Student: How can a binder cover a greasy stretch of helices while also suiting the charged side chains at either end? The target is a DUF5667 domain-containing protein from Gemmataceae.

Target sequence: MKAKRWGVTTGVMLVLSAWVGAQAPGRVLPAADRARLFQHHRVLAGMLVDHGLDLAASRHPLDRAEECQRTARTLGQALHRAAQEQDTSRLNQLSELLVLVIREGLAPTLHEAARLISPQSPEAKRLRDIRDRSRGELAQLRQQLTLEEAAERGLPLQTVLERLTSAESQLRLLGEEASTPASSSR

Starting minibinder, with two helices: MDEEDRIFARAMAKFMKLLKPMNKIEENGEEDADEEGFRILKEIVILMLDGFRKKRKAEKKKEKR

The two are predicted to dock like this:
């Protein structure tokens, strides 16, 4: 919490964004800021549509899992960028979408594939590789956001970090201490 | 033409309908563009996941046999 006392704010960031400072605009964004925020959404929408079309074209459950993983990566990159820009609204919005993709797309697909695939097959390795890559990227994102929180007081990351931890846990495979609702009650 | 091509064509049509308003929002400079942009992003994700669920159900039905 000491990040503000010496100009960590001054040195790191603000440099970047200077600028508006004195007159807190918070309640109504200037037109240029609204246009810039909209462009982020437009670019992201195009990328998400590309992933959705690739998902619709995929023929194998593991190809679909890879498309979900790529979608999660795209959302995670956008989420990290929102944290760097201190865009609280987008942080919450994008973390909601990222969790939705993991919980409703990637995790169910991996769990279904794990039941169908022989443990000794090359497909079992591919499945574990997709899952490990996805968990690793979520963990890396959590670490990156923790660093942004330490640099910027008041950034409301607790809910976002909890969502990422939950999403990461949903990628546990059969036999890995599966998380039923509450936890380890046998 | 196989079923995958029909699924793709349908998905393309639905996704393109979601993207069209984004160009109009930008051109009009609307004050609620950020909220509308996110609503469209969320609908894209929901549409993606809905198609995904349908494929999983179809595969489970085949597995049952």
């Amino acid at each position: 919490m000491k990040a503000k006392r010496w100009g960590v704010t001054t040195g790191v960031m603000l440099v970047l964004s200077a600028w508006v400072g004195a007159q807190a605009p918070g309640r109504v964004l200037p037109a240029a800021d609204r246009a810039r925020l909209f462009q982020h959404h437009r670019v992201l929408a195009g990328m998400l549509v590309d992933h959705g079309l690739d998902l619709a074209a995929s023929r194998h459950p593991l190809d679909r899992a890879e498309e979900c993983q790529r979608t999660a990566r795209t959302l995670g990159q956008a989420l990290h960028r929102a944290a760097q820009e201190q865009d609280t609204s987008r942080l919450n919005q994008l973390s909601e979408l990222l969790v939705l993709v993991i919980r409703e797309g990637l995790a169910p697909t991996l769990h279904e594939a794990a039941r169908l695939i022989s443990p000794q097959s090359p497909e079992a390795k591919r499945l574990r590789d997709i899952r490990d890559r996805s968990r690793g990227e979520l963990a890396q994102l959590r670490q990156q956001l923790t660093l942004e929180e330490a640099a910027e007081r008041g950034l409301p990351l607790q809910t976002v970090l909890e969502r990422l931890t939950s999403a990461e846990s949903q990628l546990r495979l059969l036999g890995e201490e599966a998380s039923t609702p509450a936890s380890s009650s046998r | 033409m196989d079923e995958e091509d029909r699924i793709f064509a349908r998905a393309m049509a639905k996704f393109m309908k979601l993207l069209k308003p984004m160009n109009k929002i930008e051109e009009n400079g609307e004050e609620d563009a950020d909220e509308e942009g996110f609503r469209i992003l969320k609908e894209i994700v929901i549409l993606m996941l809905d198609g995904f669920r349908k494929k999983r159900k179809a595969e489970k039905k085949k597995e049952k046999r």

Tutor: We can take it swap by swap, comparing each variant with the template, the best design so far. All structures and outcomes here are computed predictions, untested by experiment.

Student: Round one makes F8Y and D34Q. Binder F8 rests on target L53 and A57, and D34 has a backbone hydrogen bond to target H41.

Tutor: The variant scores far below the start. No reliable pose emerges, so contacts cannot explain the drop.

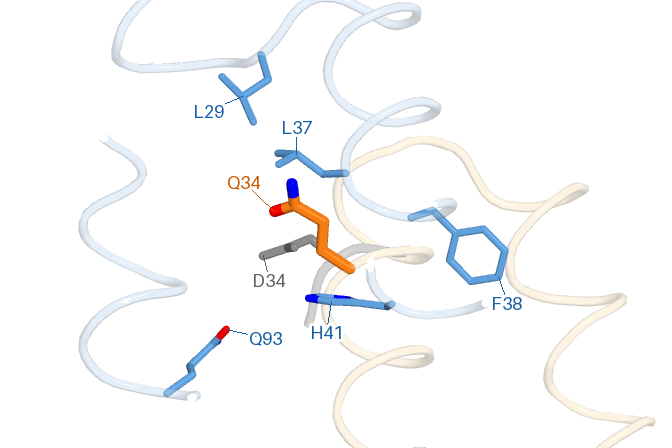
D34Q overlaid on the earlier pose near target H41 and Q93, with the old side chain gray, the new orange and target residues blue. These views use one predicted model apiece and draw its polar contacts as dashes; the text follows the consensus of the predictions, so the two can differ.

Student: What about E26D and E59Q? E26 touches target F38, Q39 and R42, while E59 pairs with target R64.

Tutor: The prediction hardly moves, and the template stays. D26 has no lasting contact and Q59 meets target L116, suggesting that the old salt bridges are dispensable.

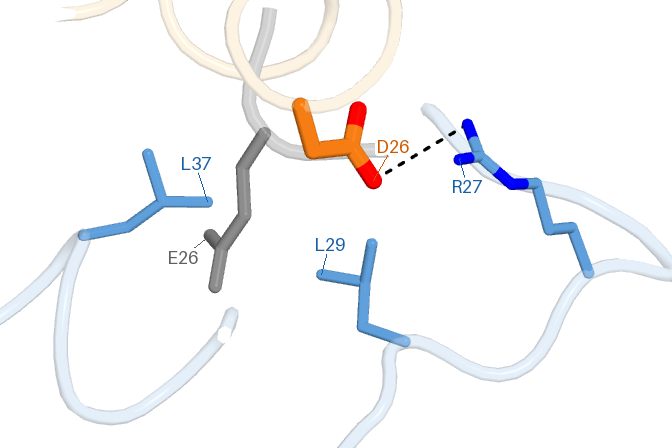
E26D, with the old binder overlaid on the new pose, near target R27, L29 and L37.

Student: And F38L with K55L? Binder F38 lies against target Q93 and L97. K55 touches target R64 and hydrogen-bonds to the backbone of target A56 and S58.

Tutor: The modelled interaction gets weaker. Binder L38 leaves target L97 for H41 and R90, and binder L55 keeps only target A56, without hydrogen bonds. Either loss could matter.

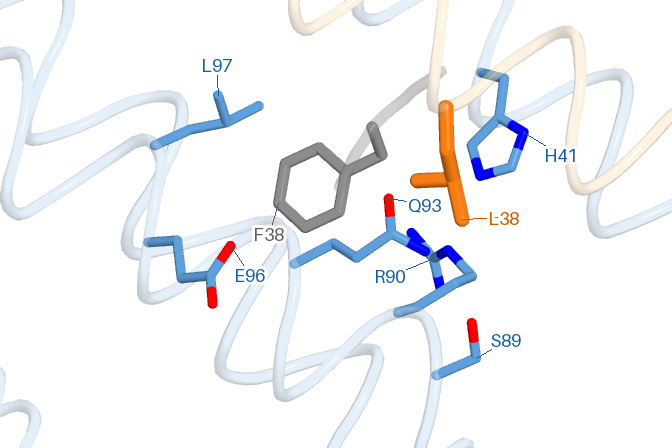
Binder F38L among target H41, R90, Q93 and L97.

Student: Next come E26K and K60L, replacing the salt bridge partners of target R42 and E112.

Tutor: They are computed to be strongly unfavorable, with no dependable pose. Lysine might repel target R42, but the swaps cannot be separated.

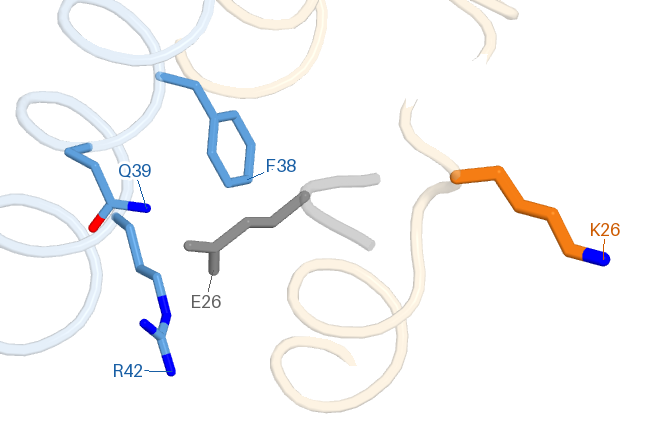
E26K overlaid on the earlier pose beside target F38, Q39 and R42.

Student: Round five combines E4H, F8Y and E26F. The old residues meet target R59, L53 and A57, and the F38 patch, respectively.

Tutor: It scores level with the template and is not kept. H4 and Y8 retain those partners, and F26 covers target A35 and F38. Tolerance of Y8 here casts suspicion on D34Q in round one.

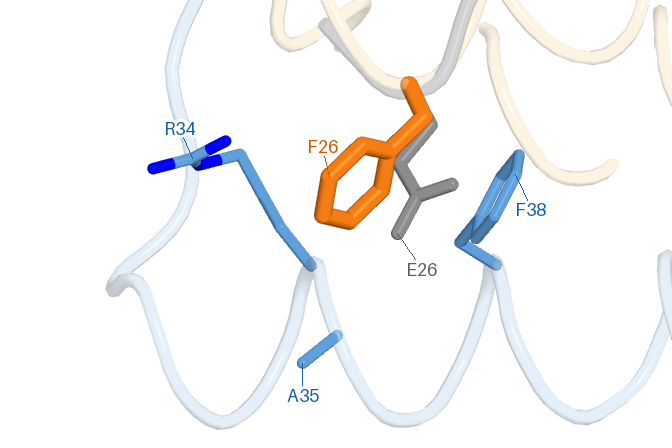
E26F, with the old binder overlaid on the new pose, near target R34, A35 and F38.

Student: How about E26H, at that same patch, with F38L, beside target Q93 and L97?

Tutor: This design is less likely to bind, by the model. H26 keeps only target F38, and binder L38 again leaves target L97. The repeat hints that phenylalanine's reach is useful.

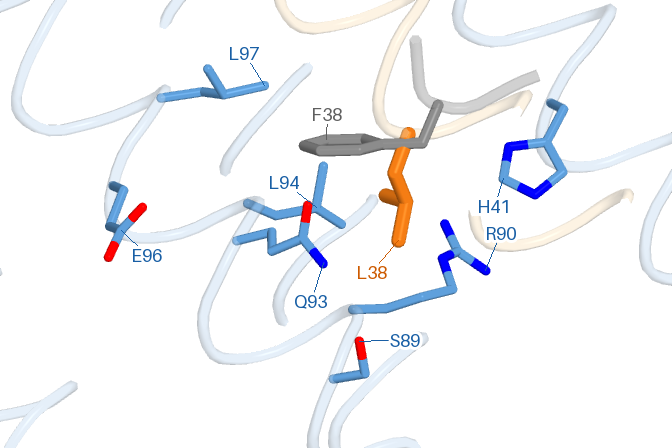
Binder F38L near target H41, Q93, L94 and L97.

Student: Round seven brings N23D, G37Y and M48F. N23 hydrogen-bonds to target R42, G37 grazes target H41, and M48 contacts target H51, G52 and T71.

Tutor: It scores above the start and becomes the template. D23 forms a salt bridge with target R42, Y37 leans on target H41, and F48 adds target L55, E67 and C68. Charge pairing and fuller packing may both contribute.

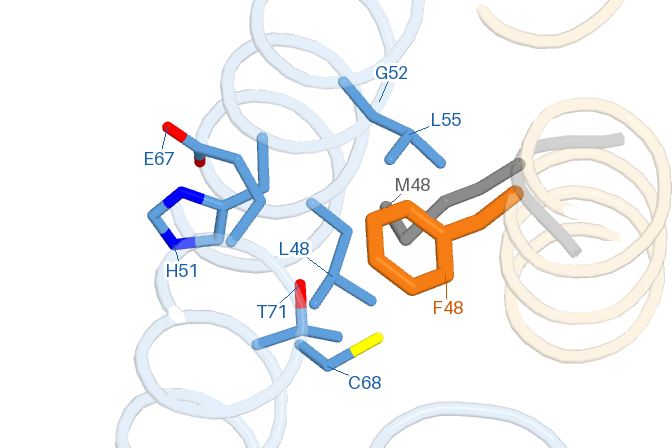
M48F among target H51, G52, L55, E67, C68 and T71.

Student: Then E26F and L41Y? E26 now touches only target F38, and L41 sits on target L44 and A45.

Tutor: The modelled interaction gets stronger, and both are kept. F26 spans target R34, A35 and F38. Y41 adds target L48 and a hydrogen bond to target H41. The rings plausibly bury more surface, though neither is isolated.

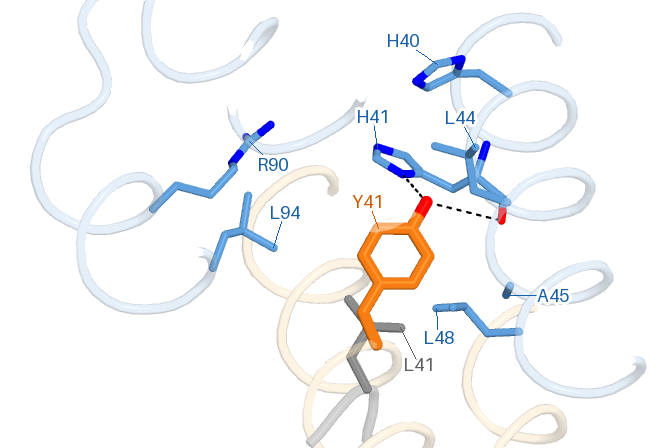
L41Y beside target H41, L44, A45 and L48.

Student: What of F15I, E27D and G29S? F15 covers target V49, G52 and L53, E27 brushes target R34, and G29 bonds backbone to backbone with target L29.

Tutor: Binding becomes far less likely, by the model, and the pose is uncertain. Perhaps isoleucine cannot fill the space over target G52 as a flat ring does.

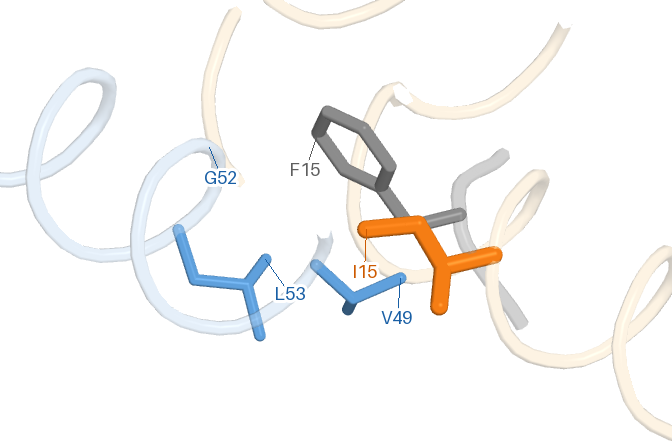
F15I overlaid on the earlier pose at target V49, G52 and L53.

Student: Round ten has F26S and F52H. F26 spans target R34, A35 and F38, and F52 meets target G105 and T109.

Tutor: It scores about the same, so the template stands. S26 retains target F38, while H52 hydrogen-bonds to target T109 and adds L55, R64 and C68. Gains and losses may cancel.

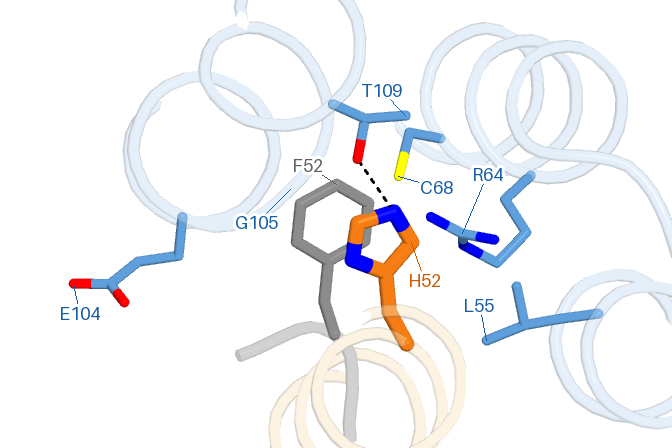
F52H among target L55, R64, C68, G105 and T109.

Student: And F8W, F15Q and L19E? Between them, the old residues cover target V49, G52, L53 and A57.

Tutor: That scores far below the template, without a trustworthy pose. Burying an amide and a charge against this nonpolar strip is probably costly, though tryptophan may contribute.

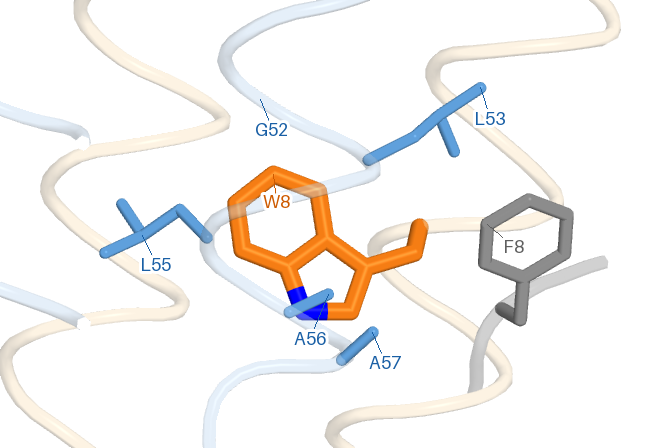
F8W near target L53, A56 and A57.

Student: Round twelve pairs E4H with F52L. E4 has a salt bridge to target R59, and F52 meets target G105 and T109.

Tutor: The pair is computed to be favorable and joins the template. H4 stays against target R59 and hydrogen-bonds to the backbone of target A57. L52 nestles among target L55, R64, C68 and G105, where a compact side chain may fit better. Either swap could be responsible.

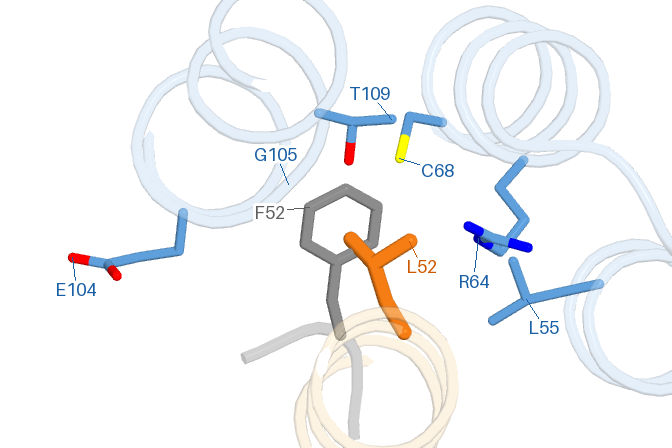
F52L among target L55, R64, C68 and G105.

Student: What about F8A, F26L and E27M? F8 touches target L53, A56 and A57, F26 covers target R34, A35 and F38, and E27 has no regular partner.

Tutor: The modelled interaction is essentially unchanged, and none is kept. A8 holds only target A56, L26 loses target A35, and M27 makes a backbone hydrogen bond to target R34. A new bridge from binder D2 to target R59 may offset lost packing.

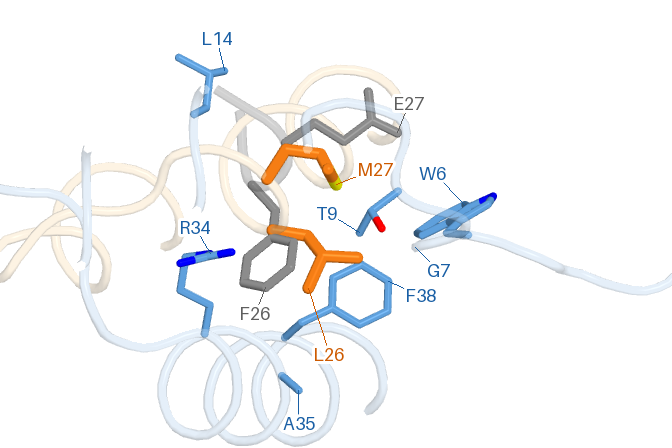
F26L and E27M near target R34, A35 and F38.

Student: Next are L19I, L52F and E63K. L19 rests on target A45 and V49, L52 occupies the pocket by target C68, and E63 skims target L116.

Tutor: The modelled interaction gets much weaker. I19 scarcely reaches its partners, whereas F52 adds target T109 and K63 remains peripheral. Since earlier templates accommodate F52, isoleucine's different branching is a plausible suspect.

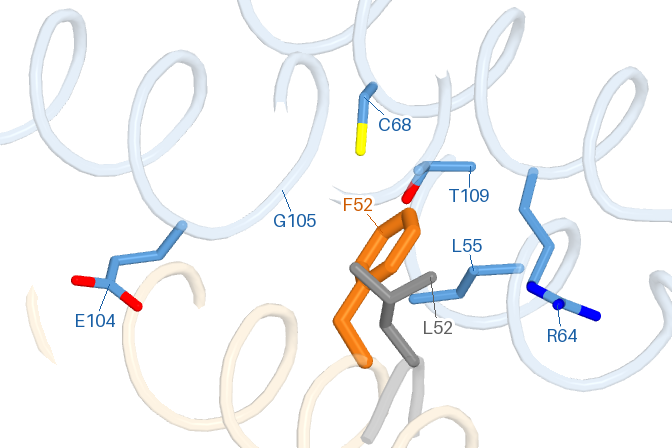
L52F among target L55, R64, C68, G105 and T109.

Student: How do E35N and Y41R fare? E35 lacks a stable contact, and Y41 engages target H41, L44, A45 and L48.

Tutor: They score below the template. The pose shifts, and N35 remains unengaged. R41 hydrogen-bonds to target H41 and Q93 but abandons A45 and L48, suggesting that polar bonds cannot replace the ring's packing.

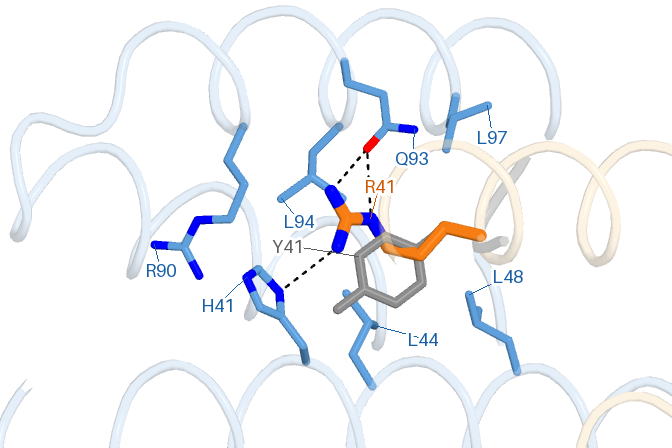
Y41R near target H41, L44, Q93 and L94.

Student: And Y41L, in that same spot, with K55L? K55 still bonds to the backbone of target A56 and S58.

Tutor: Together they are computed to be unfavorable. Binder L41 retains only target L44 and A45, while binder L55 touches target L55, A56 and R64. Neither side chain can hydrogen-bond, which may explain the decline.

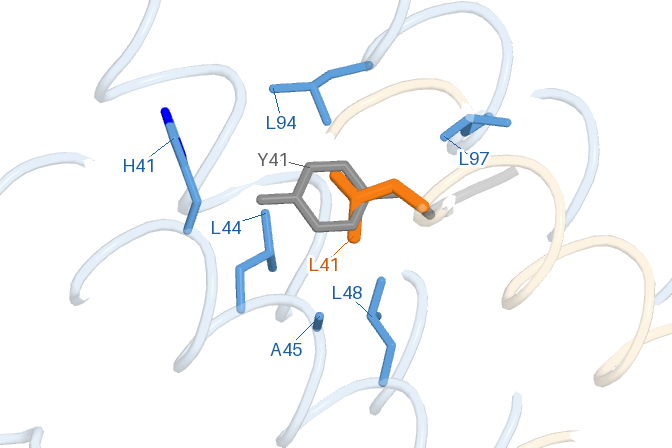
Y41L beside target H41, L44, A45 and L48.

Student: What happens with A33E and E63R? A33 has no consistent partner, and E63 only grazes target L116.

Tutor: The variant is more likely to bind, by the model, and both swaps are kept. E33 forms a salt bridge with target R34 while R63 stays marginal, making the new charge pair the likelier cause.

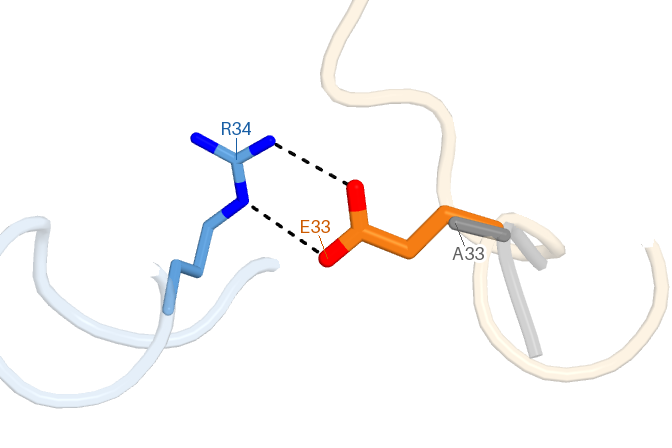
A33E beside target R34.

Student: Which design is best overall?

Tutor: That one, which scores far above the start and has a confidently predicted interface. It carries E4H, N23D, E26F, A33E, G37Y, L41Y, M48F, F52L and E63R.

Final sequence: MDEHDRIFARAMAKFMKLLKPMDKIFENGEEDEDEEYFRIYKEIVILFLDGLRKKRKAEKKKRKR

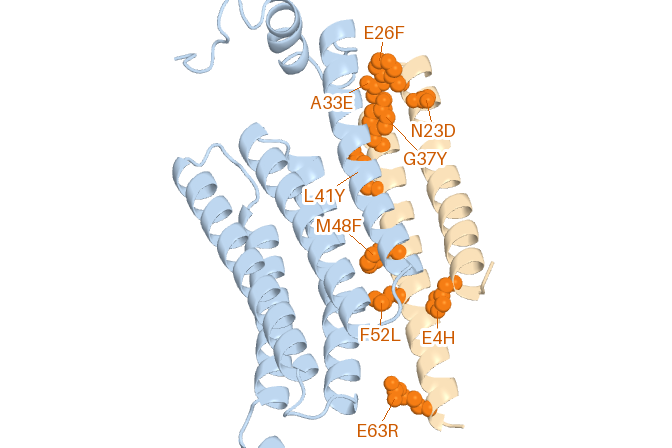
The final complex, with the target pale blue, the binder pale orange and side chains changed from the start as orange spheres.

Student: So what does this target want from a binder?

Tutor: The predictions favor a hydrophobic core. Binder F15 and L19 cover the strip around target V49, binder F38 reaches target L97, and F48 and L52 fill the region around target C68. Tyrosines at binder 37 and 41 meet target H41, with Y41 combining packing and a hydrogen bond.

At the edges, they favor acids at binder 23 and 33 facing target R42 and R34, binder D34 beside target H41, and K55 bonding to the target's backbone. Binder positions 8 and 26 accept more variety.

They argue against polar residues or isoleucine at binder 15 and 19, leucine at 38 or 55, leucine or arginine at 41, and possibly lysine at 26 or glutamine at 34. Because swaps always come in groups, each preference remains an inference.